The target was a phage head-tail adapter protein, with the sequence: MFNPYDEFPHAISKGRIEVIGDFKFKKERYKSEKIIKGFMDTPTTSEQLKYHQMSSEYDRNLYVPYDLPINNNDYFKYEGKIFGIVGEPVDQGGQHEIKLIRLKEAPYG

The starting binder was a nanobody (VHH), numbered here sequentially along its chain: QLQLVESGGGLVQAGGSMRLSCAASRNVEDFTVGWHRQAPGKQRELVAKIRLESIYYADSVKGRFTISRDNTKNTVYLQMNSLKVEDTAVYYCAAYDHDEETLYWGQGTQVTVSS

Co-folded model of the target and the binder:
């Protein structure tokens, strides 16, 4: 198994959902702010079920360098899909080296 | 460039039925169109969505709610049957343009279910 700690092979767009519109009608659009390197992975069925029992569903594990700044309103685009953060980022392995971000496809995946 | 206007909300007794309408200002046949709701003090949640022949329902409404559309009227409906007090919320129509990657929201319509 390749060690994801030392490699982030995927180019992933990190950005925001831009809210635009007047008081009557609003729209939301993804706006890319920068490209990051990460490892976008699909969780196992077991991982999804465990997390679902404790919280909400999620669709992806995103591994990034620990020091990458992450805000709750960050979104990610990869392979034509847009993802929002679910829960809090996790210090993978507790070594302050890799951050795990759980993602759910949004707005309509 | 897309406007969505919800209608059909109001007060209904528990066990009753209500139909919400979402009128779009133009054709949304290629969009994912859906209904979300937000109860007081809670986060907005997806209730149902439709894209082409694909339909999704949240577990809390399966068997009670039906989403449908009439493309000749650019309108999407949410038929809500067997309503519960827990269904009380502001219901929002949303339409996602997959080509522009843009999600459009309506202003919402209040649904209140009394016991």
């Amino acid at each position: 198994m390749f060690n994801p700690y030392d490699e982030f092979p995927h180019a992933i767009s990190k950005g925001r959902i831009e809210v635009i519109g007047d008081f009557k009608f609003k729209k939301e659009r993804y706006k890319s702010e920068k490209i990051i390197k990460g490892f976008m992975d699909t969780p196992t069925t077991s991982e999804q079920l465990k997390y679902h029992q404790m919280s909400s569903e999620y669709d992806r594990n995103l591994y990034v360098p620990y020091d990458l700044p992450i805000n709750n309103n960050d979104y990610f685009k990869y392979e034509g899909k847009i993802f929002g953060i679910v829960g809090e980022p996790v210090d993978q392995g507790g070594q302050h080296e890799i951050k795990l971000i759980r993602l759910k496809e949004a707005p309509y995946g | 460039q897309l406007q969505l206007v919800e209608s059909g909300g109001g007060l209904v007794q528990a066990g009753g039925s209500m139909r919400l309408s979402c009128a779009a200002s133009r054709n949304v046949e290629d969009f994912t169109v859906g209904w979300h709701r937000q109860a007081p003090g809670k986060q907005r949640e997806l209730v149902a969505k439709i894209r082409l022949e694909s339909i999704y329902y949240a577990d809390s409404v399966k068997g009670r709610f039906t989403i449908s559309r009439d493309n000749t009227k650019n309108t999407v409906y949410l038929q809500m049957n067997s309503l519960k007090v827990e269904d009380t919320a502001v219901y929002y129509c949303a339409a996602y343009d997959h080509d522009e990657e843009t999600l459009y929201w309506g202003q919402g319509t209040q649904v209140t279910v009394s016991s």

All structures and effects on binding were a structure prediction model's estimates, presumably reasonable but never measured.

The first design carried L103Y in the binder's CDR3 loop, and predicted affinity decreased relative to the starting nanobody, which served as the reference. Binder L103 had formed a backbone-to-backbone hydrogen bond with target E28 while resting against E28 and Y108. With tyrosine there, the nanobody could not be placed reliably on the target. Tyrosine offers the same backbone groups, so the likelier difficulty was fitting its larger, rigid ring into the space leucine had occupied.

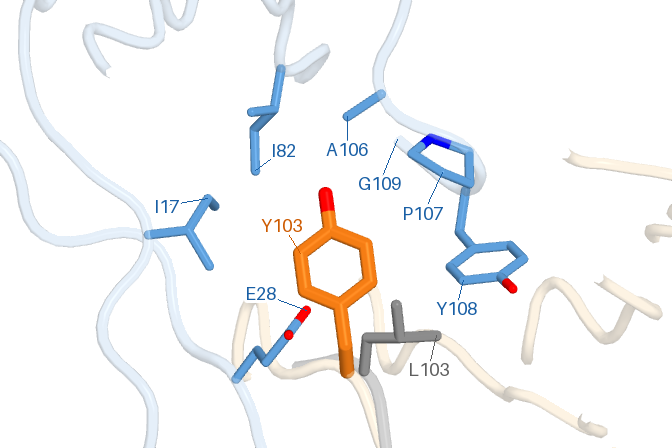
Binder substitution L103Y, with the old side chain in gray, the new one in orange and target residues, including E28, P107 and Y108, in blue. The close-ups each come from a single predicted structure, whose polar contacts are dashed; the discussion ignores those that don't recur across predictions.

Y96L, also in CDR3, was predicted to destabilize the complex. In the reference, binder Y96 lay against target P107 and Y108, whereas the leucine design had no dependable binding geometry. Aromatic rings pair well with both proline and tyrosine, and a branched aliphatic side chain may have been a poor replacement for that flat surface.

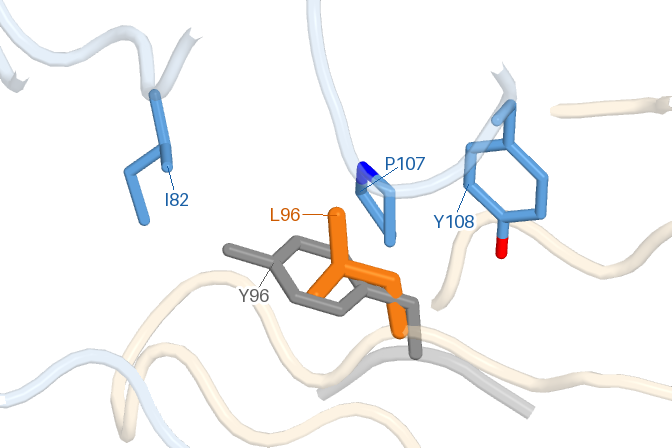
Binder substitution Y96L beside target I82, P107 and Y108.

With the CDR3 substitution E101V, the modelled interaction got weaker. Binder E101 had made a salt bridge with target K77 and touched target I82. Valine's contacts could not be established, because the predicted arrangement was uncertain. Being short and uncharged, it plausibly gave up the salt bridge without reaching far enough to supply useful packing in return.

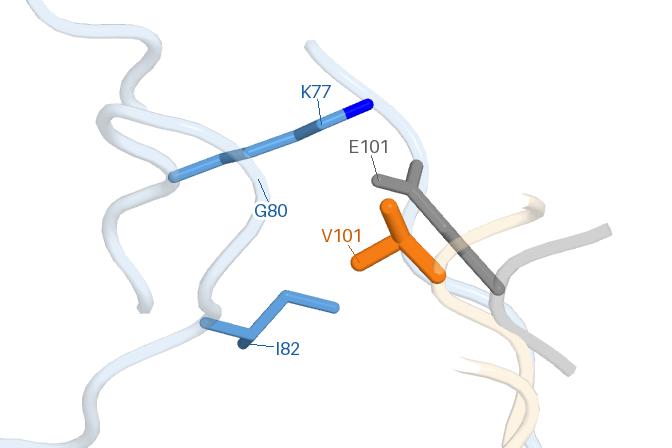
Binder substitution E101V with target K77, G80 and I82.

Trimming the CDR3 leucine through L103A was expected to hurt binding. No convincing complex emerged in place of the one in which leucine had met target E28 and Y108. Alanine can still hydrogen-bond through its backbone, but its methyl group covers little surface. Together with the tyrosine result, this suggested that the position needed a side chain of intermediate size.

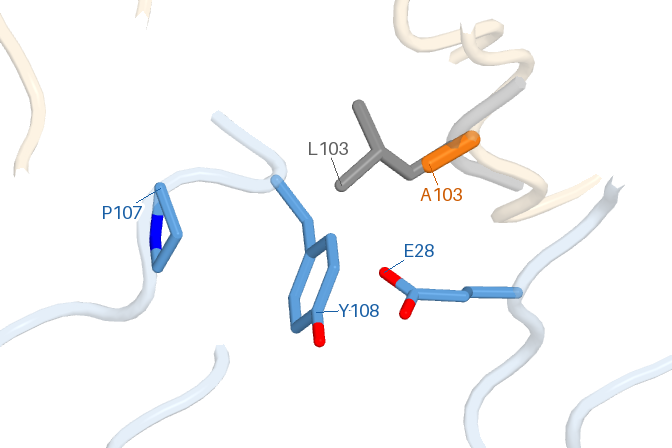
Binder substitution L103A near target E28, P107 and Y108.

Predicted affinity decreased with Y96V in CDR3. The substitution removed the ring that had lain against target P107 and Y108, and the nanobody's position became doubtful. Valine, like leucine before it, was hydrophobic, so nonpolar character alone did not appear to satisfy this part of the target.

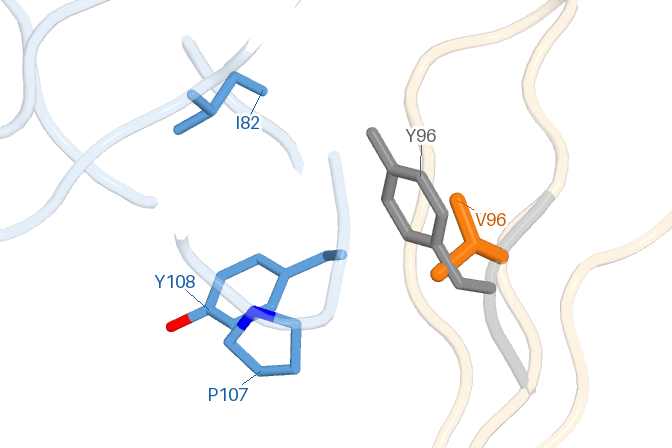
Binder substitution Y96V alongside target I82, P107 and Y108.

Y104F, at the end of CDR3, left predicted affinity essentially unchanged. Phenylalanine leaned on target K27 just as tyrosine had. The long hydrocarbon portion of a lysine can lie along either ring, and the tyrosine hydroxyl seemed to contribute little. With no advantage to show, the substitution was not carried forward.

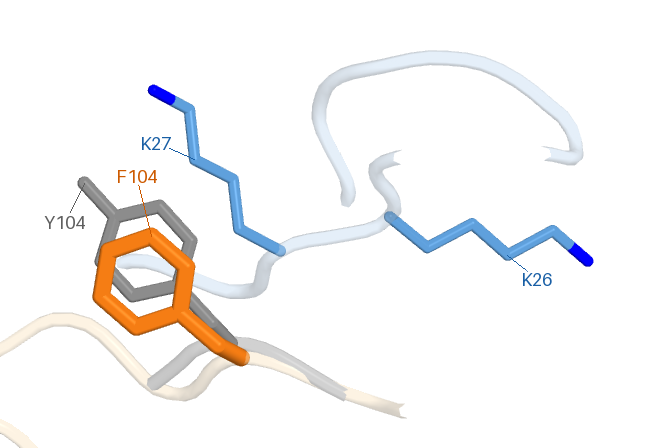
Binder substitution Y104F next to target K26 and K27.

In CDR1, T32I made the modelled interaction neither appreciably stronger nor weaker. Both threonine and isoleucine, which share a branch at the beta carbon, contacted target Y108. Elsewhere, binder K49 gained a hydrogen bond to the backbone of Y108, while binder A94 lost its contact with that residue. These small shifts may have offset each other, and the starting nanobody remained the reference.

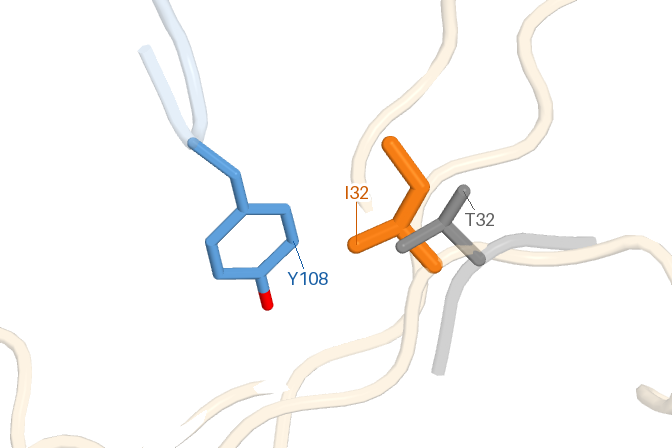
Binder substitution T32I with target Y108.

E101L in CDR3 was predicted to stabilize the complex greatly, and this design became the reference. The glutamate's salt bridge with target K77 disappeared, but leucine settled against K77, G80 and I82 of the target. A lysine's methylene groups, a glycine and an isoleucine can together present a largely nonpolar patch, and an exposed salt bridge often yields little because water competes for both charges. Leucine extends one carbon farther than valine, which may explain why these hydrophobic replacements had opposite effects.

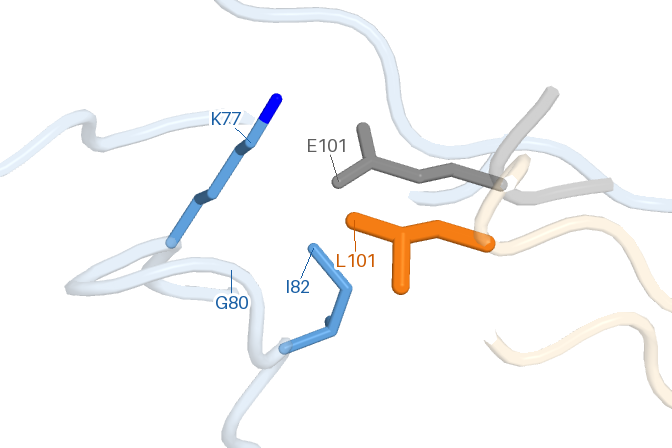
Binder substitution E101L beside target K77, G80 and I82.

Added to the reference now carrying L101, the CDR3 substitution Y104W caused a large decrease in predicted affinity. Binder Y104 had rested on target K27, but the tryptophan design had no trustworthy placement. Since phenylalanine had been tolerated, the missing hydroxyl was an unlikely cause. More probably, the fused rings of tryptophan were too bulky for the site.

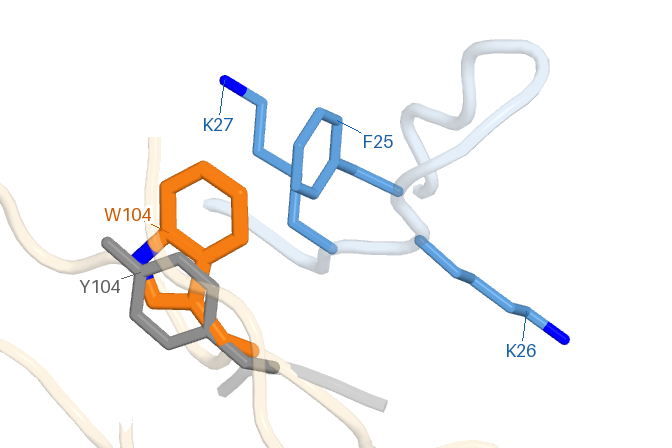
Binder substitution Y104W near target F25, K26 and K27.

The modelled interaction became much weaker with Y96I in CDR3. Tyrosine's packing against target P107 and Y108 gave way to a complex too uncertain to interpret. Isoleucine offers more hydrocarbon than valine, but it is similarly branched and presumably could not reproduce the breadth or reach of the ring.

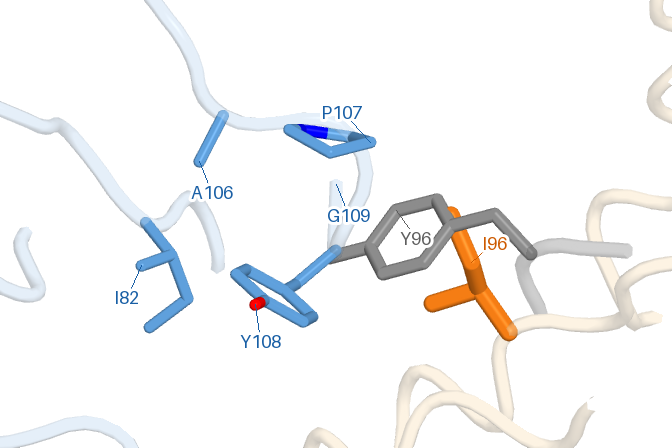
Binder substitution Y96I with target I82 and A106 through G109.

Y96L, tried this time in the presence of L101, was expected to hurt binding severely. Once again, replacing the CDR3 tyrosine that met target P107 and Y108 left the binding mode unresolved. The improved packing at binder position 101 apparently had not made that ring dispensable.

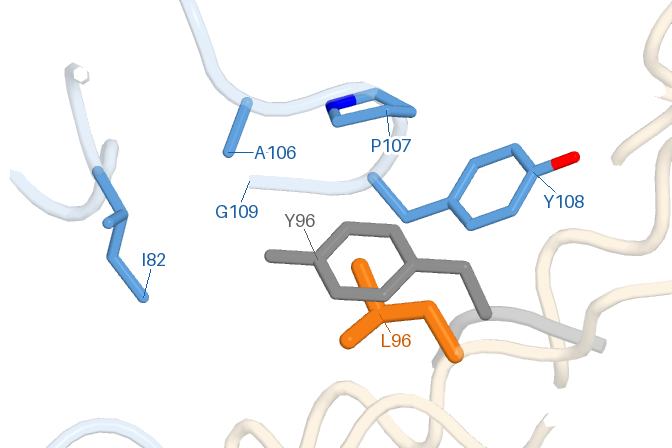
Binder substitution Y96L among target I82, A106, P107, Y108 and G109.

Introducing a charge into CDR3 through Y96D was predicted to destabilize the complex strongly. No reliable contacts could be assigned to the aspartate. It lacked the ring that had covered target P107 and Y108, and burying a carboxylate against those residues would probably cost hydration with little compensation. Loss of the aromatic surface was common to every replacement tried here.

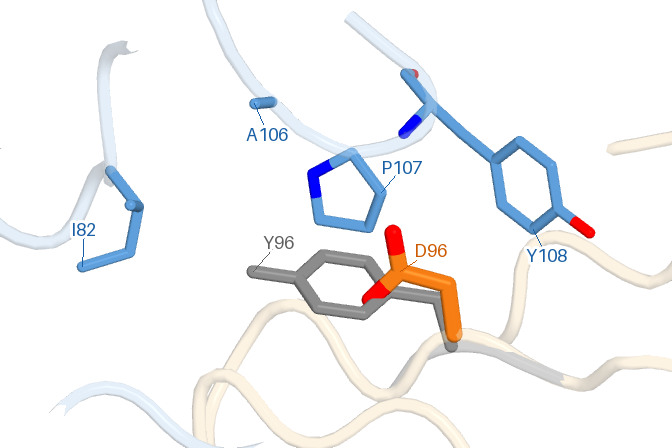
Binder substitution Y96D, overlaid on the reference pose, with target I82, A106, P107 and Y108.

Predicted affinity fell sharply with L103R in CDR3. In the current reference, binder L103 kept its backbone hydrogen bond to target E28 and nestled among E28, P107 and Y108. Arginine might in principle have paired with the glutamate, but no credible bound arrangement was found. Its long, charged side chain was probably ill suited to a space bordered by proline and tyrosine rings.

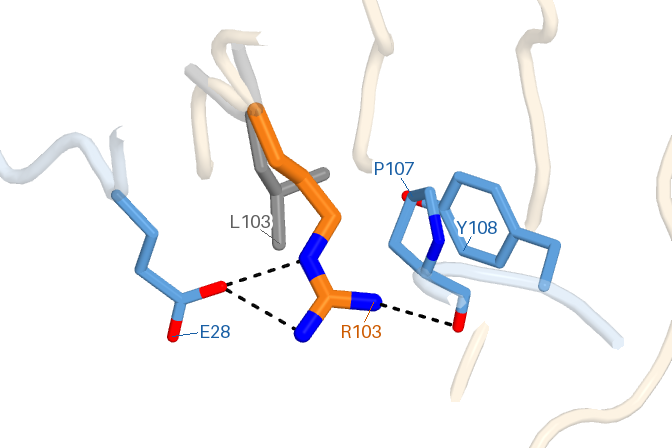
Binder substitution L103R alongside target E28, P107 and Y108.

At the same position, L103H made the modelled interaction far weaker. Leucine's fit against target E28, P107 and Y108 had no well-defined counterpart in the histidine design. Histidine is fairly close to leucine in volume but is flat and polar, which suggested that shape and hydrophobicity mattered here as well as size.

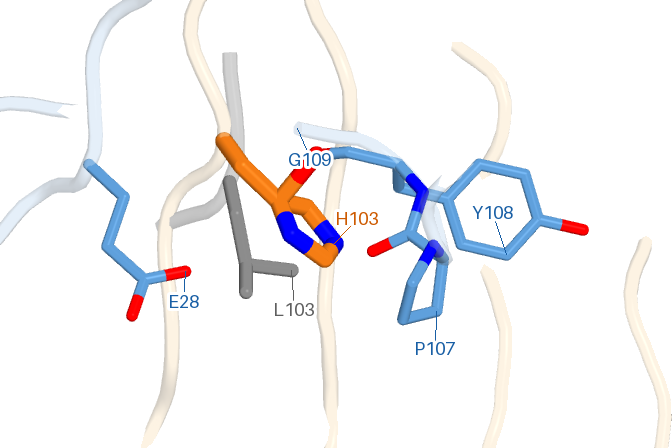
Binder substitution L103H next to target E28, P107, Y108 and G109.

With H98Y in CDR3, predicted affinity increased, and the design carrying both Y98 and L101 became the reference. Binder H98 had made no persistent contact with the target, whereas tyrosine grazed target E105, Y108 and G109. Binder W105, in the framework, also gained packing against target K26. The longer side chain may have extended the edge of the interface toward the target's C terminus, although such light contacts did not fully explain the gain.

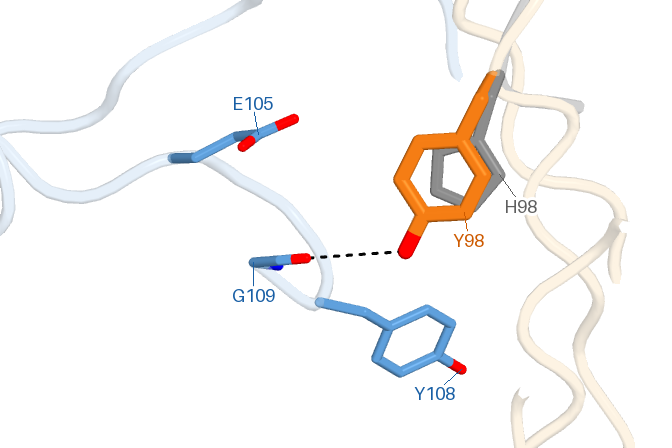
Binder substitution H98Y near target E105, Y108 and G109.

K49M, in CDR2 of that reference, was predicted to destabilize the complex markedly. Binder K49 had lain against target Y108 and donated a hydrogen bond to its backbone. With methionine, the nanobody's orientation on the target was uncertain. Methionine preserves much of lysine's length and flexibility but lacks its charged amino group, so the loss of that group and its hydrogen bond was a plausible cause.

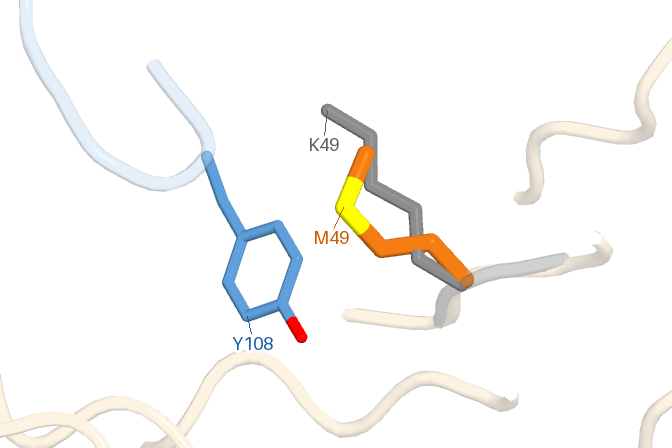
Binder substitution K49M, overlaid on the reference pose, with target Y108.

The best design overall combined E101L and H98Y. Its predicted affinity was far higher than that of the starting nanobody, and its interface was modelled with moderate confidence.

Its sequence was: QLQLVESGGGLVQAGGSMRLSCAASRNVEDFTVGWHRQAPGKQRELVAKIRLESIYYADSVKGRFTISRDNTKNTVYLQMNSLKVEDTAVYYCAAYDYDELTLYWGQGTQVTVSS

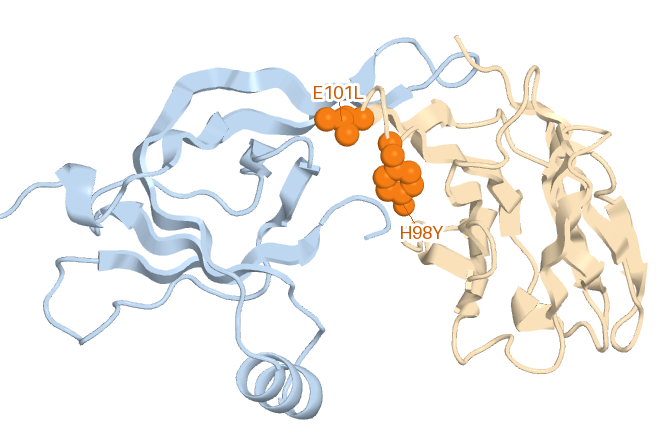
The whole final complex, with the target in pale blue, the binder in pale orange and the substituted side chains Y98 and L101 as orange spheres.

Taken together, the predictions favored a binder that enclosed target Y108 and paired its backbone with target K26 and E28. Binder T32, H36, K49, Y96 and L103 surrounded Y108, with H36 and K49 providing hydrogen bonds, while binder L103 and W105 supplied the backbone pairing. H36 and W105 were never varied, so their importance rested on the modelled contacts alone.

The preferred side chains on the binder were tyrosine at 96 against target P107 and Y108, leucine at 103 between those residues and E28, and lysine at 49 to reach the Y108 backbone. At 101, the predictions favored a nonpolar side chain with leucine's reach across target K77 and I82, even at the expense of a salt bridge, and at 98 they favored tyrosine over histidine. Position 104 accepted tyrosine or phenylalanine, and position 32 threonine or isoleucine. The predictions argued against aliphatic or acidic residues at 96, smaller, aromatic or charged residues at 103, valine at 101, tryptophan at 104 and methionine at 49.